The target is an HTH cro/C1-type domain-containing protein from Salinarimonas.

Target sequence: MTLKELLGSNVRAARNARGWSQALLAEKAGMAVNSVGRMERGEMGLSFKRIDAVANALDVEPAALFAVEPPVTPTPEKARLLHRIQVLLHRMSEEELLRLMRVVKAVET

Starting binder sequence: SLEELFYILIYRYEMFLWKLQTLKNMYQYAMSFDKKDDPDAADMSEEEFKEEKKKFLERIAEQLIKAIEEFIEFLKEFKEEVKEEIEEESD

Predicted starting complex, target first:
């Protein structure tokens, strides 16, 4: 992944998190809509001033637009909860686990 | 417990490294960026480009120092928690 692709991917993710169209981001950042699309695909870069405009529009720090995926290590609190769940699962029969799996899939959707 | 403290320390260290990688990416972008990479900014003068780049790099440095200071403060507090936990587990 190139750095332009990383920047574009993070902008797209931040825009999607807000439920914004490319047109809305373009309006708020002072960009042409086609430029937003090209930038999000990594087909063009953004000057430093335009990075600031996009970050401000999305209400994120400019540095956030250069982040990779965070480590998969869960927070200490989540890790404790996962451990407690694992202990309970180890006590379950295969039949009980199959029933549990159906419940978990329903919660995920 | 001491096991929980090991986990917390490793987690915070991983988050710190992640922040460092983020700032490194931002730096590498700044150092590799060509004015022509942004067609909508192609008319930028060389002086304007240098000034924008300087401000961008200064921000990276400020964020790096802040990240270091926050991690140092965490380590100072965490050290005291380890000392307290060792005393409790010595019972």
């Amino acid at each position: 992944m190139t750095l332009k692709e990383l920047l574009g991917s993070n902008v797209r993710a931040a825009r999607n998190a807000r439920g914004w169209s490319q047109a809305l981001l373009a309006e708020k950042a002072g960009m042409a809509v086609n430029s937003v699309g090209r930038m999000e695909r990594g087909e063009m870069g953004l000057s430093f001033k335009r990075i600031d405009a996009v970050a401000n529009a999305l209400d994120v720090e400019p540095a956030a637009l250069f982040a990779v995926e965070p480590p998969v290590t869960p927070t200490p609190e989540k890790a404790r909860l996962l451990h407690r769940i694992q202990v309970l699962l180890h006590r379950m029969s295969e039949e009980e686990l199959l029933r549990l799996m159906r419940v978990v899939k329903a919660v995920e959707t | 417990s001491l096991e929980e403290l090991f986990y917390i320390l490793i987690y915070r260290y991983e988050m710190f490294l992640w922040k460092l990688q983020t700032l490194k990416n931002m730096y590498q972008y700044a150092m590799s960026f060509d004015k022509k990479d942004d067609p909508d900014a192609a008319d930028m003068s060389e002086e304007e480009f240098k000034e924008e780049k300087k401000k961008f790099l200064e921000r990276i440095a400020e964020q790096l120092i802040k990240a270091i200071e926050e991690f140092i403060e965490f380590l100072k507090e965490f050290k005291e928690e380890v000392k307290e936990e060792i005393e409790e587990e010595s019972d």

All structures and binding outcomes here come from computation, not measurement.

## Mutant 1

Suppose E52I is introduced into the starting binder, the first incumbent. What happens to binding? It is predicted to weaken.

Glu52, in the binder's second helix, lies against target Phe48 and forms a salt bridge with Lys49. Isoleucine keeps only the Phe48 contact. Losing the charge pair may explain the drop, though the binder's loop also loses contacts.

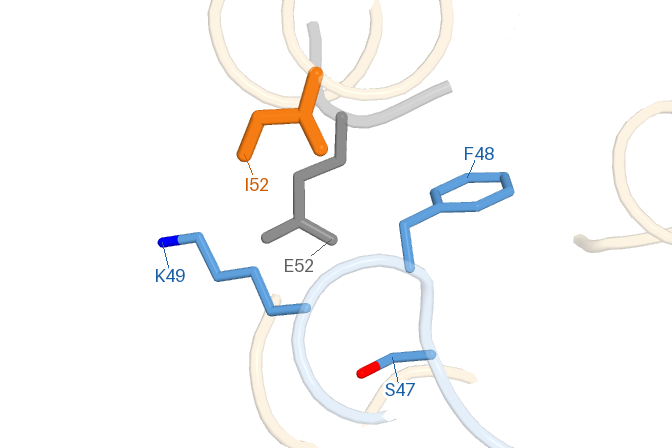
E52I near target Phe48 and Lys49, with the old side chain gray, the new one orange and target residues blue. Each close-up shows one of several predicted models, with close polar atoms joined by dashes; the description keeps to bonds found in a majority of the models.

## Mutant 2

Does D40G improve binding? No; predicted binding is neither better nor worse.

The binder's loop residue Asp40 hydrogen-bonds to target Ser35 and pairs with Arg50. Glycine merely grazes Arg50, so these bonds appear dispensable. The incumbent stays.

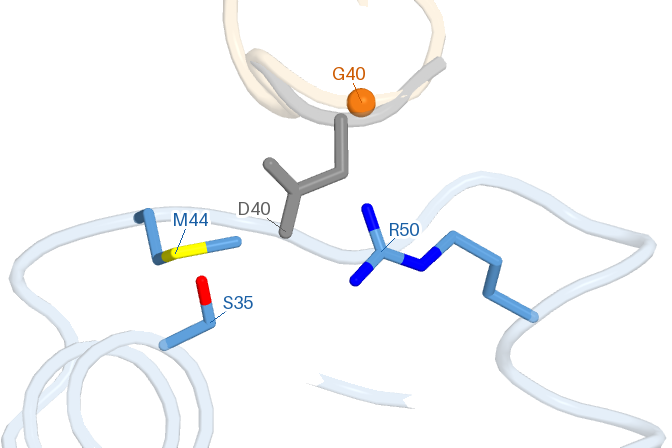
D40G near target Ser35, Met44 and Arg50.

## Mutant 3

Up, down or flat: how do Y7V, W18M, D38L and P39Q together affect predicted binding? Down.

In the binder's first helix, Trp18 covers the target's Ala67 to Pro71 loop, which methionine hardly reaches. Val7 trades tyrosine's contacts around target Pro76 for His83. Leu38 loses aspartate's bonds to target Ser47 and Arg50, while Gln39 still meets Met44. No single change can be blamed.

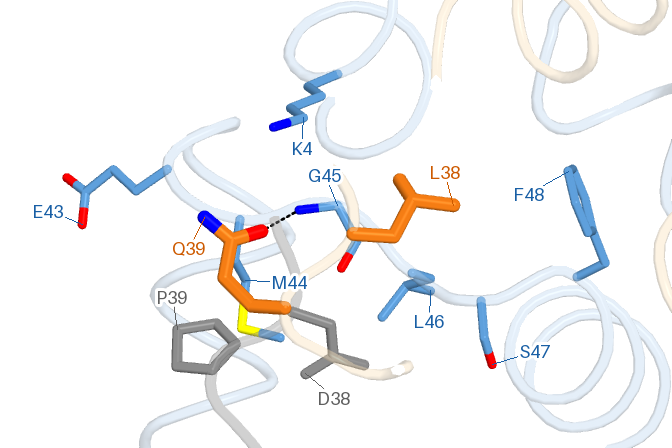
D38L and P39Q beside target Met44, Gly45, Leu46 and Ser47.

## Mutant 4

With E14H, M15Y, Y29A and D38H, is the binder expected to bind less or more avidly than the incumbent? Far less avidly.

The mutant cannot be placed reliably on the target, so its contacts are unknown. In the incumbent, Glu14 and Met15 touch target Pro71, Asp38 pairs with Arg50, and Tyr29 nestles among Leu3, Leu7, Ile51 and Phe66. Alanine would plausibly leave that greasy site unfilled.

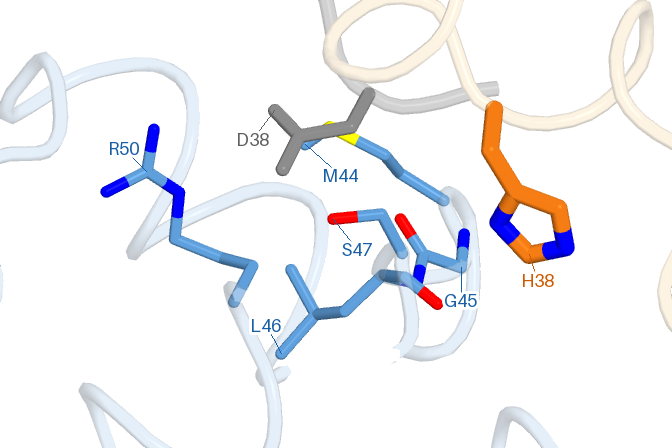
D38H with target Gly45, Leu46, Ser47 and Arg50.

## Mutant 5

Suppose E14R, F33L, P39W and F49V are introduced. What happens to binding? It is predicted to weaken greatly.

The binder's Phe33 spans target Leu46 to Phe48, but leucine reaches only Phe48, which Val49 scarcely touches. Arg14 loses glutamate's hydrogen bond to target Thr73, and Trp39 leaves Met44. Binder Asp37 also releases target Lys4 and Gly45. Thinner cover around Phe48 may contribute.

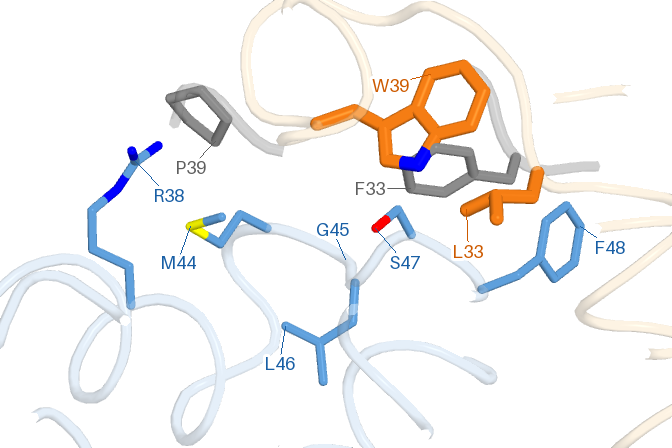
F33L and P39W along target Met44 to Phe48.

## Mutant 6

Does A41H represent an improvement? No; computed binding is about the same.

Ala41, in the binder's loop, only brushes target Ser47 and Arg50. Histidine rests against both and hydrogen-bonds to Ser47. The new bond may simply replace one with water, and the change is not kept.

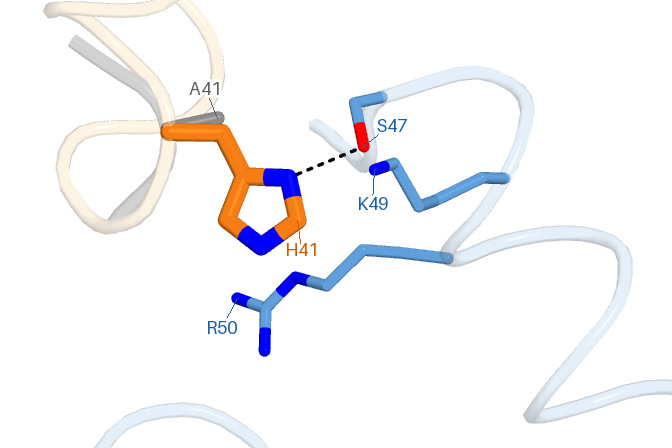
A41H near target Ser47, Lys49 and Arg50.

## Mutant 7

Up, down or flat: where do Y29F, P39A, E48D and E52D take predicted binding? Sharply down.

Without a hydroxyl, the binder's Phe29 keeps its hydrophobic neighbors but loses the hydrogen bond to target Leu46's backbone. Ala39 leaves target Met44, and the shorter Asp48 misses Lys49, though Asp52 still pairs with it. The binder's loop also loosens at target Gly45 and Arg50, perhaps because the hydroxyl helps seat this region.

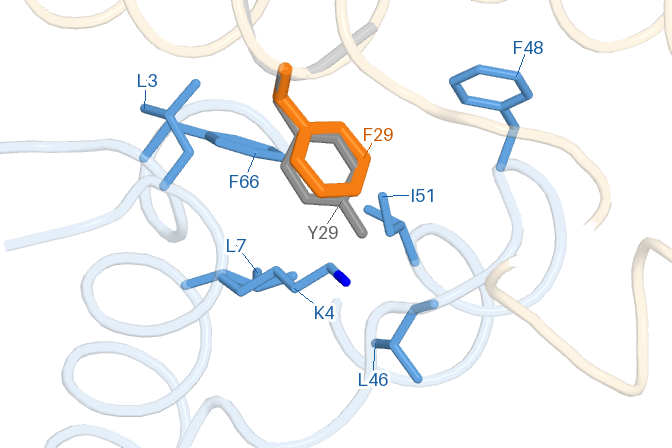
Y29F among target Leu3, Leu7, Leu46, Ile51 and Phe66.

## Mutant 8

Is the N25S, A41T, F56Y and R59N mutant predicted to bind less or more avidly? Much less avidly.

The binder's Asn25 hydrogen-bonds to target Phe66's backbone, a bond the shorter serine loses. Tyr56 keeps target Phe48 but leaves Ile51 and Phe66, possibly because a hydroxyl suits that nonpolar spot poorly. Asn59 loses arginine's salt bridge to target Asp52, while Thr41 touches Ser47.

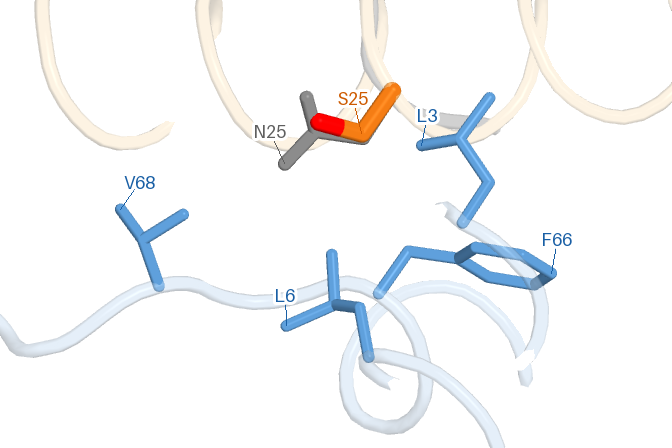
N25S near target Leu3, Leu6 and Phe66.

## Mutant 9

Suppose the binder takes I8V, W18I, P39F and D40E. What becomes of binding? It is expected to weaken severely.

Ile18 lacks tryptophan's broad ring and the NH that bonds to target Val68's backbone, and it only skims that loop. Val8 loses target Pro76, Phe39 hardly meets Met44, and Glu40 keeps just the Arg50 salt bridge. Losing Trp18 is a plausible contributor.

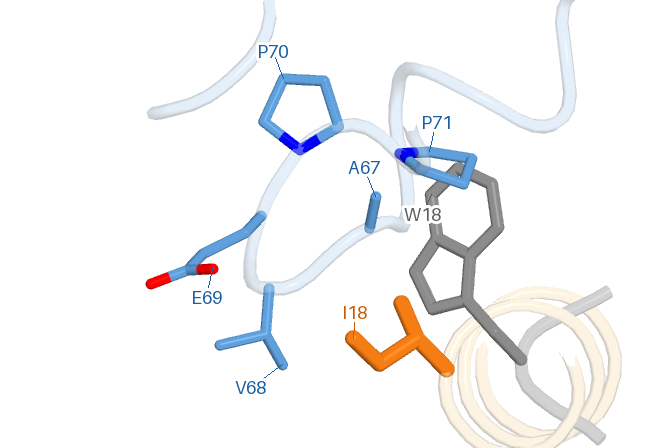
W18I beside target Ala67 to Pro71.

## Mutant 10

Do E14V, F33N, E52K and F56L improve predicted binding? No, they are a regression.

The binder's Asn33 and Leu56 retain only target Phe48, giving up the wider reach of the aromatic rings. Lys52 leaves the interface, perhaps repelled by target Lys49. Val14 keeps target Pro71 but has no bond to Thr73.

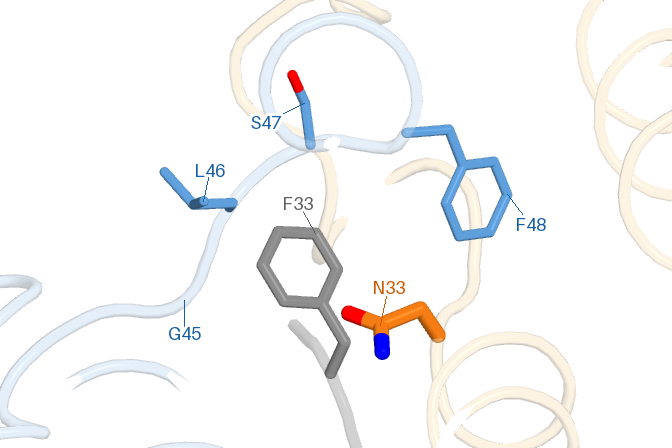
F33N beside target Gly45 to Phe48.

## Mutant 11

Up, down or flat: what is the predicted effect of Y29F, D37F, D38N and P39K? Steeply down.

The binder's Phe29 again lacks the bond to target Leu46, and now slips off Leu3 and Leu7. Phe37 and Lys39 make no lasting contact, and neutral Asn38 loses the salt bridge to target Arg50. Removing acids that face Lys4 and Arg50 probably adds to the cost.

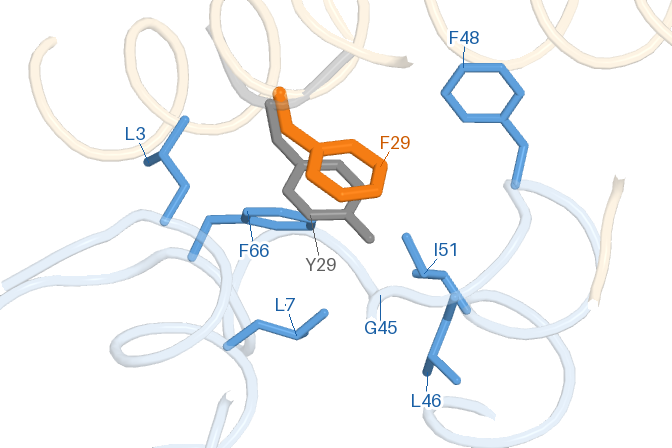
Y29F with target Leu3, Leu7, Leu46, Phe48 and Phe66.

## Mutant 12

Do W18R, M26I, D40E and K53V make the modelled binding less or more avid? Far less avid.

The binder's flexible Arg18 only grazes the target loop that tryptophan covers. Ile26 keeps target Ala63 and Phe66 but loses Pro62. Glu40 still pairs with target Arg50, and Val53 still meets Phe48, so suspicion falls mainly on Trp18's removal.

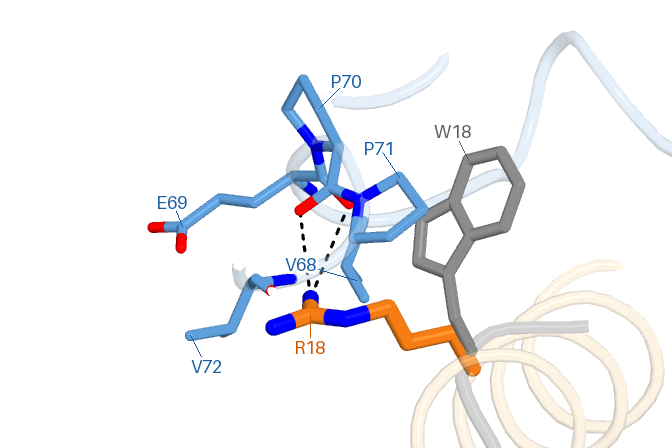
W18R beside target Val68 to Val72, with the old binder laid onto the new pose.

## Mutant 13

Suppose F6A is introduced. What happens to binding? It is predicted to improve.

Neither phenylalanine nor alanine at this position in the binder's first helix holds any contact with the target, so contacts do not explain the gain. Alanine's preference for helices might help. This mutant becomes the incumbent.

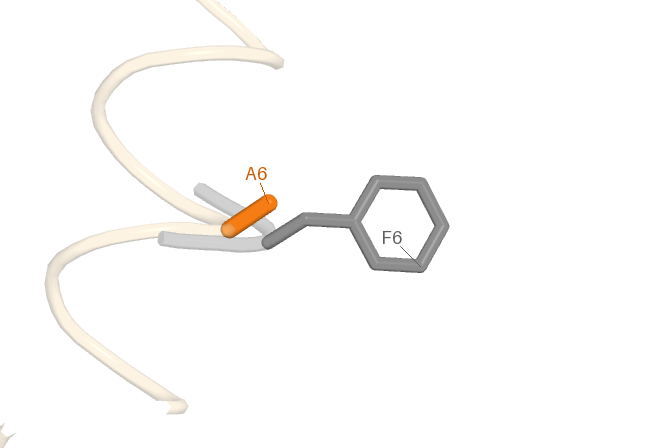
F6A, with no target residue close enough to draw.

## Mutant 14

Does adding I8L, E52M, K53R and F56H improve on the incumbent? No, the prediction is a large regression.

The binder's more polar His56 loses target Ile51 and Phe66, and Met52 loses Lys49. Both still touch Phe48, as does Arg53, while Leu8 scarcely reaches Pro76. Touching Phe48 seems insufficient when the surrounding contacts go.

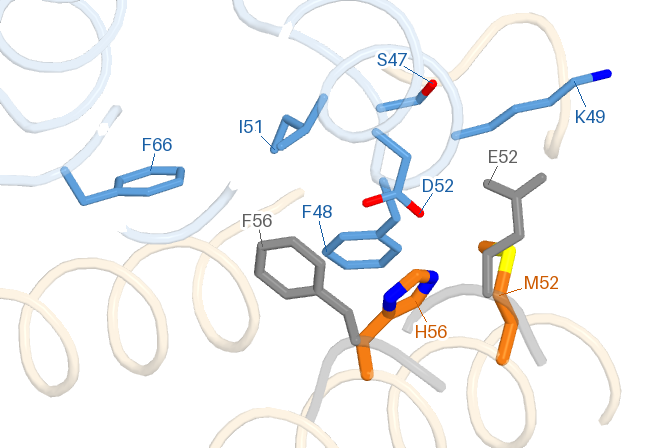
F56H and E52M near target Phe48, Lys49, Ile51 and Phe66.

## Mutant 15

Up, down or flat: how does K24A affect predicted binding? Flat.

Position 24 in the binder's first helix has no stable target contact with either side chain. Binder Trp18 picks up target Glu69, to no evident benefit, and the incumbent stays.

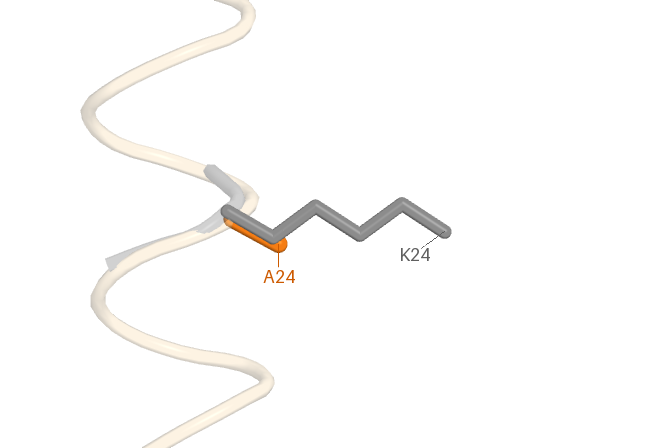
K24A, with no target residue within drawing range.

## Mutant 16

Is K53M expected to bind less or more avidly than the incumbent? About equally avidly.

Methionine lies against target Phe48 as the binder's Lys53 does, suggesting that the chain matters more than the charge. The pose shifts and binder Tyr7 loses target Thr73, Pro74 and Pro76, apparently without net cost. The change is not kept.

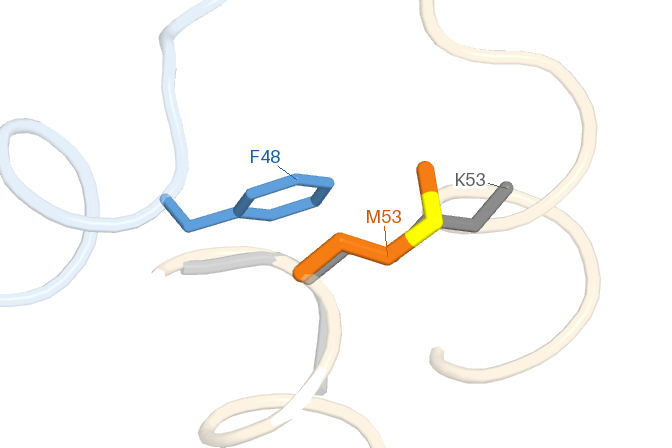
K53M beside target Phe48.

## Mutant 17

Suppose E14A, Q21K, T22I and E69K are introduced. What happens to binding? It is expected to improve, and this mutant becomes the incumbent.

The binder's Ile22 keeps threonine's contacts with target Ala63 and Ala67 and adds Phe66, a nonpolar match for a nonpolar patch. Ala14 keeps target Pro71 without the Thr73 bond, and neither new lysine engages the target. Binder Glu3 and Glu4 gain target His83 and Arg80, while Tyr7 loses contacts. Ile22 is an appealing explanation, but no mutant isolates it.

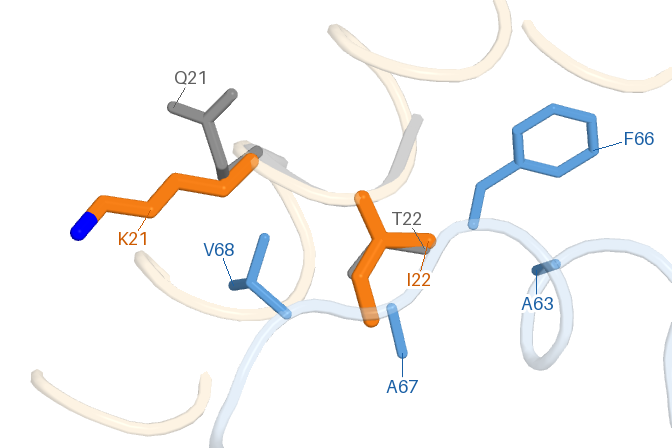
T22I and Q21K near target Ala63, Phe66, Ala67 and Val68.

## Mutant 18

Do N25L, A30F, F49R and R59S represent an improvement? No, binding is predicted to regress.

The binder's Leu25 cannot make asparagine's hydrogen bond to target Phe66's backbone. Bulky Phe30 meets target Phe48 less well than alanine does, and Arg49 leaves it altogether. Ser59 loses the salt bridge to target Asp52. Any of these may contribute.

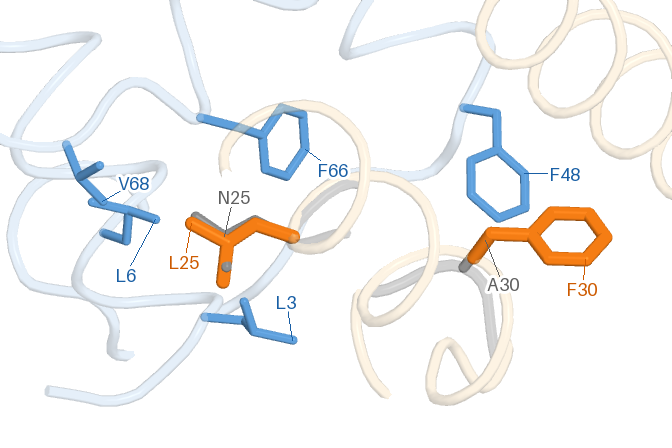
N25L and A30F near target Leu3, Leu6, Phe48 and Phe66.

## Mutant 19

Up, down or flat: how do E4Q, A14V, Y29F and F56L affect predicted binding? Far down.

The binder's Gln4 and Val14 keep their contacts with target Arg80 and Pro71. Phe29 loses target Leu3, Leu7 and the Leu46 backbone bond, while Leu56 loses Ile51 and Phe66. These losses in the same hydrophobic patch are the likeliest cause.

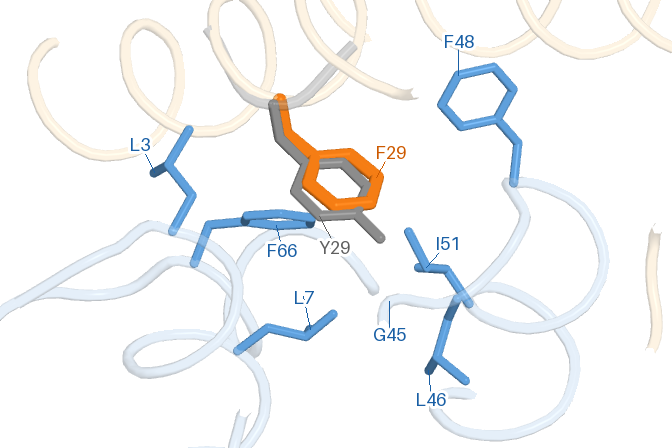
Y29F amid target Leu3, Leu7, Leu46, Ile51 and Phe66.

## What the predictions favor

The best design overall is mutant 17, carrying F6A, E14A, Q21K, T22I and E69K. It is predicted to bind far better than the starting binder, with a confidently modelled interface.

Final binder sequence: SLEELAYILIYRYAMFLWKLKILKNMYQYAMSFDKKDDPDAADMSEEEFKEEKKKFLERIAEQLIKAIKEFIEFLKEFKEEVKEEIEEESD

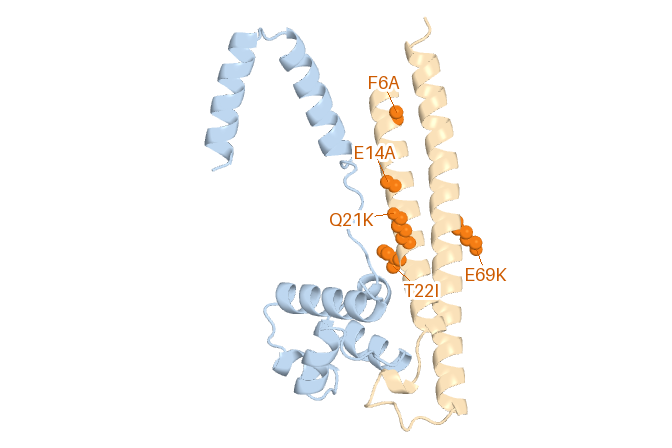
The final complex, with the target pale blue, the binder pale orange and side chains that differ from the start as orange spheres.

The predictions favor aromatic side chains over the target's hydrophobic surface: Tyr29 and Phe56 against target Ile51 and Phe66, Phe33 and Phe49 around target Phe48, and Trp18 across the target's proline-containing loop. Nonpolar Ile22 and Met26 and a small Ala30 complete the fit. Hydrogen bonds to the target's backbone from Trp18, Asn25 and Tyr29 also seem valuable, and every mutant lacking one of these residues fares worse. These positions change only in combinations, so their individual worth is inferred.

Around that core, the predictions favor acidic binder residues at 37, 38 and 52, facing target Lys4, Arg50 and Lys49, and arginine at 59, facing target Asp52. Alanine is preferred to phenylalanine at binder position 6, while positions 24, 40, 41 and 53 tolerate the single changes tried. They argue against shrinking the aromatic anchors, putting polar groups at position 56, removing the Tyr29 hydroxyl or replacing Glu52 with a hydrophobic residue.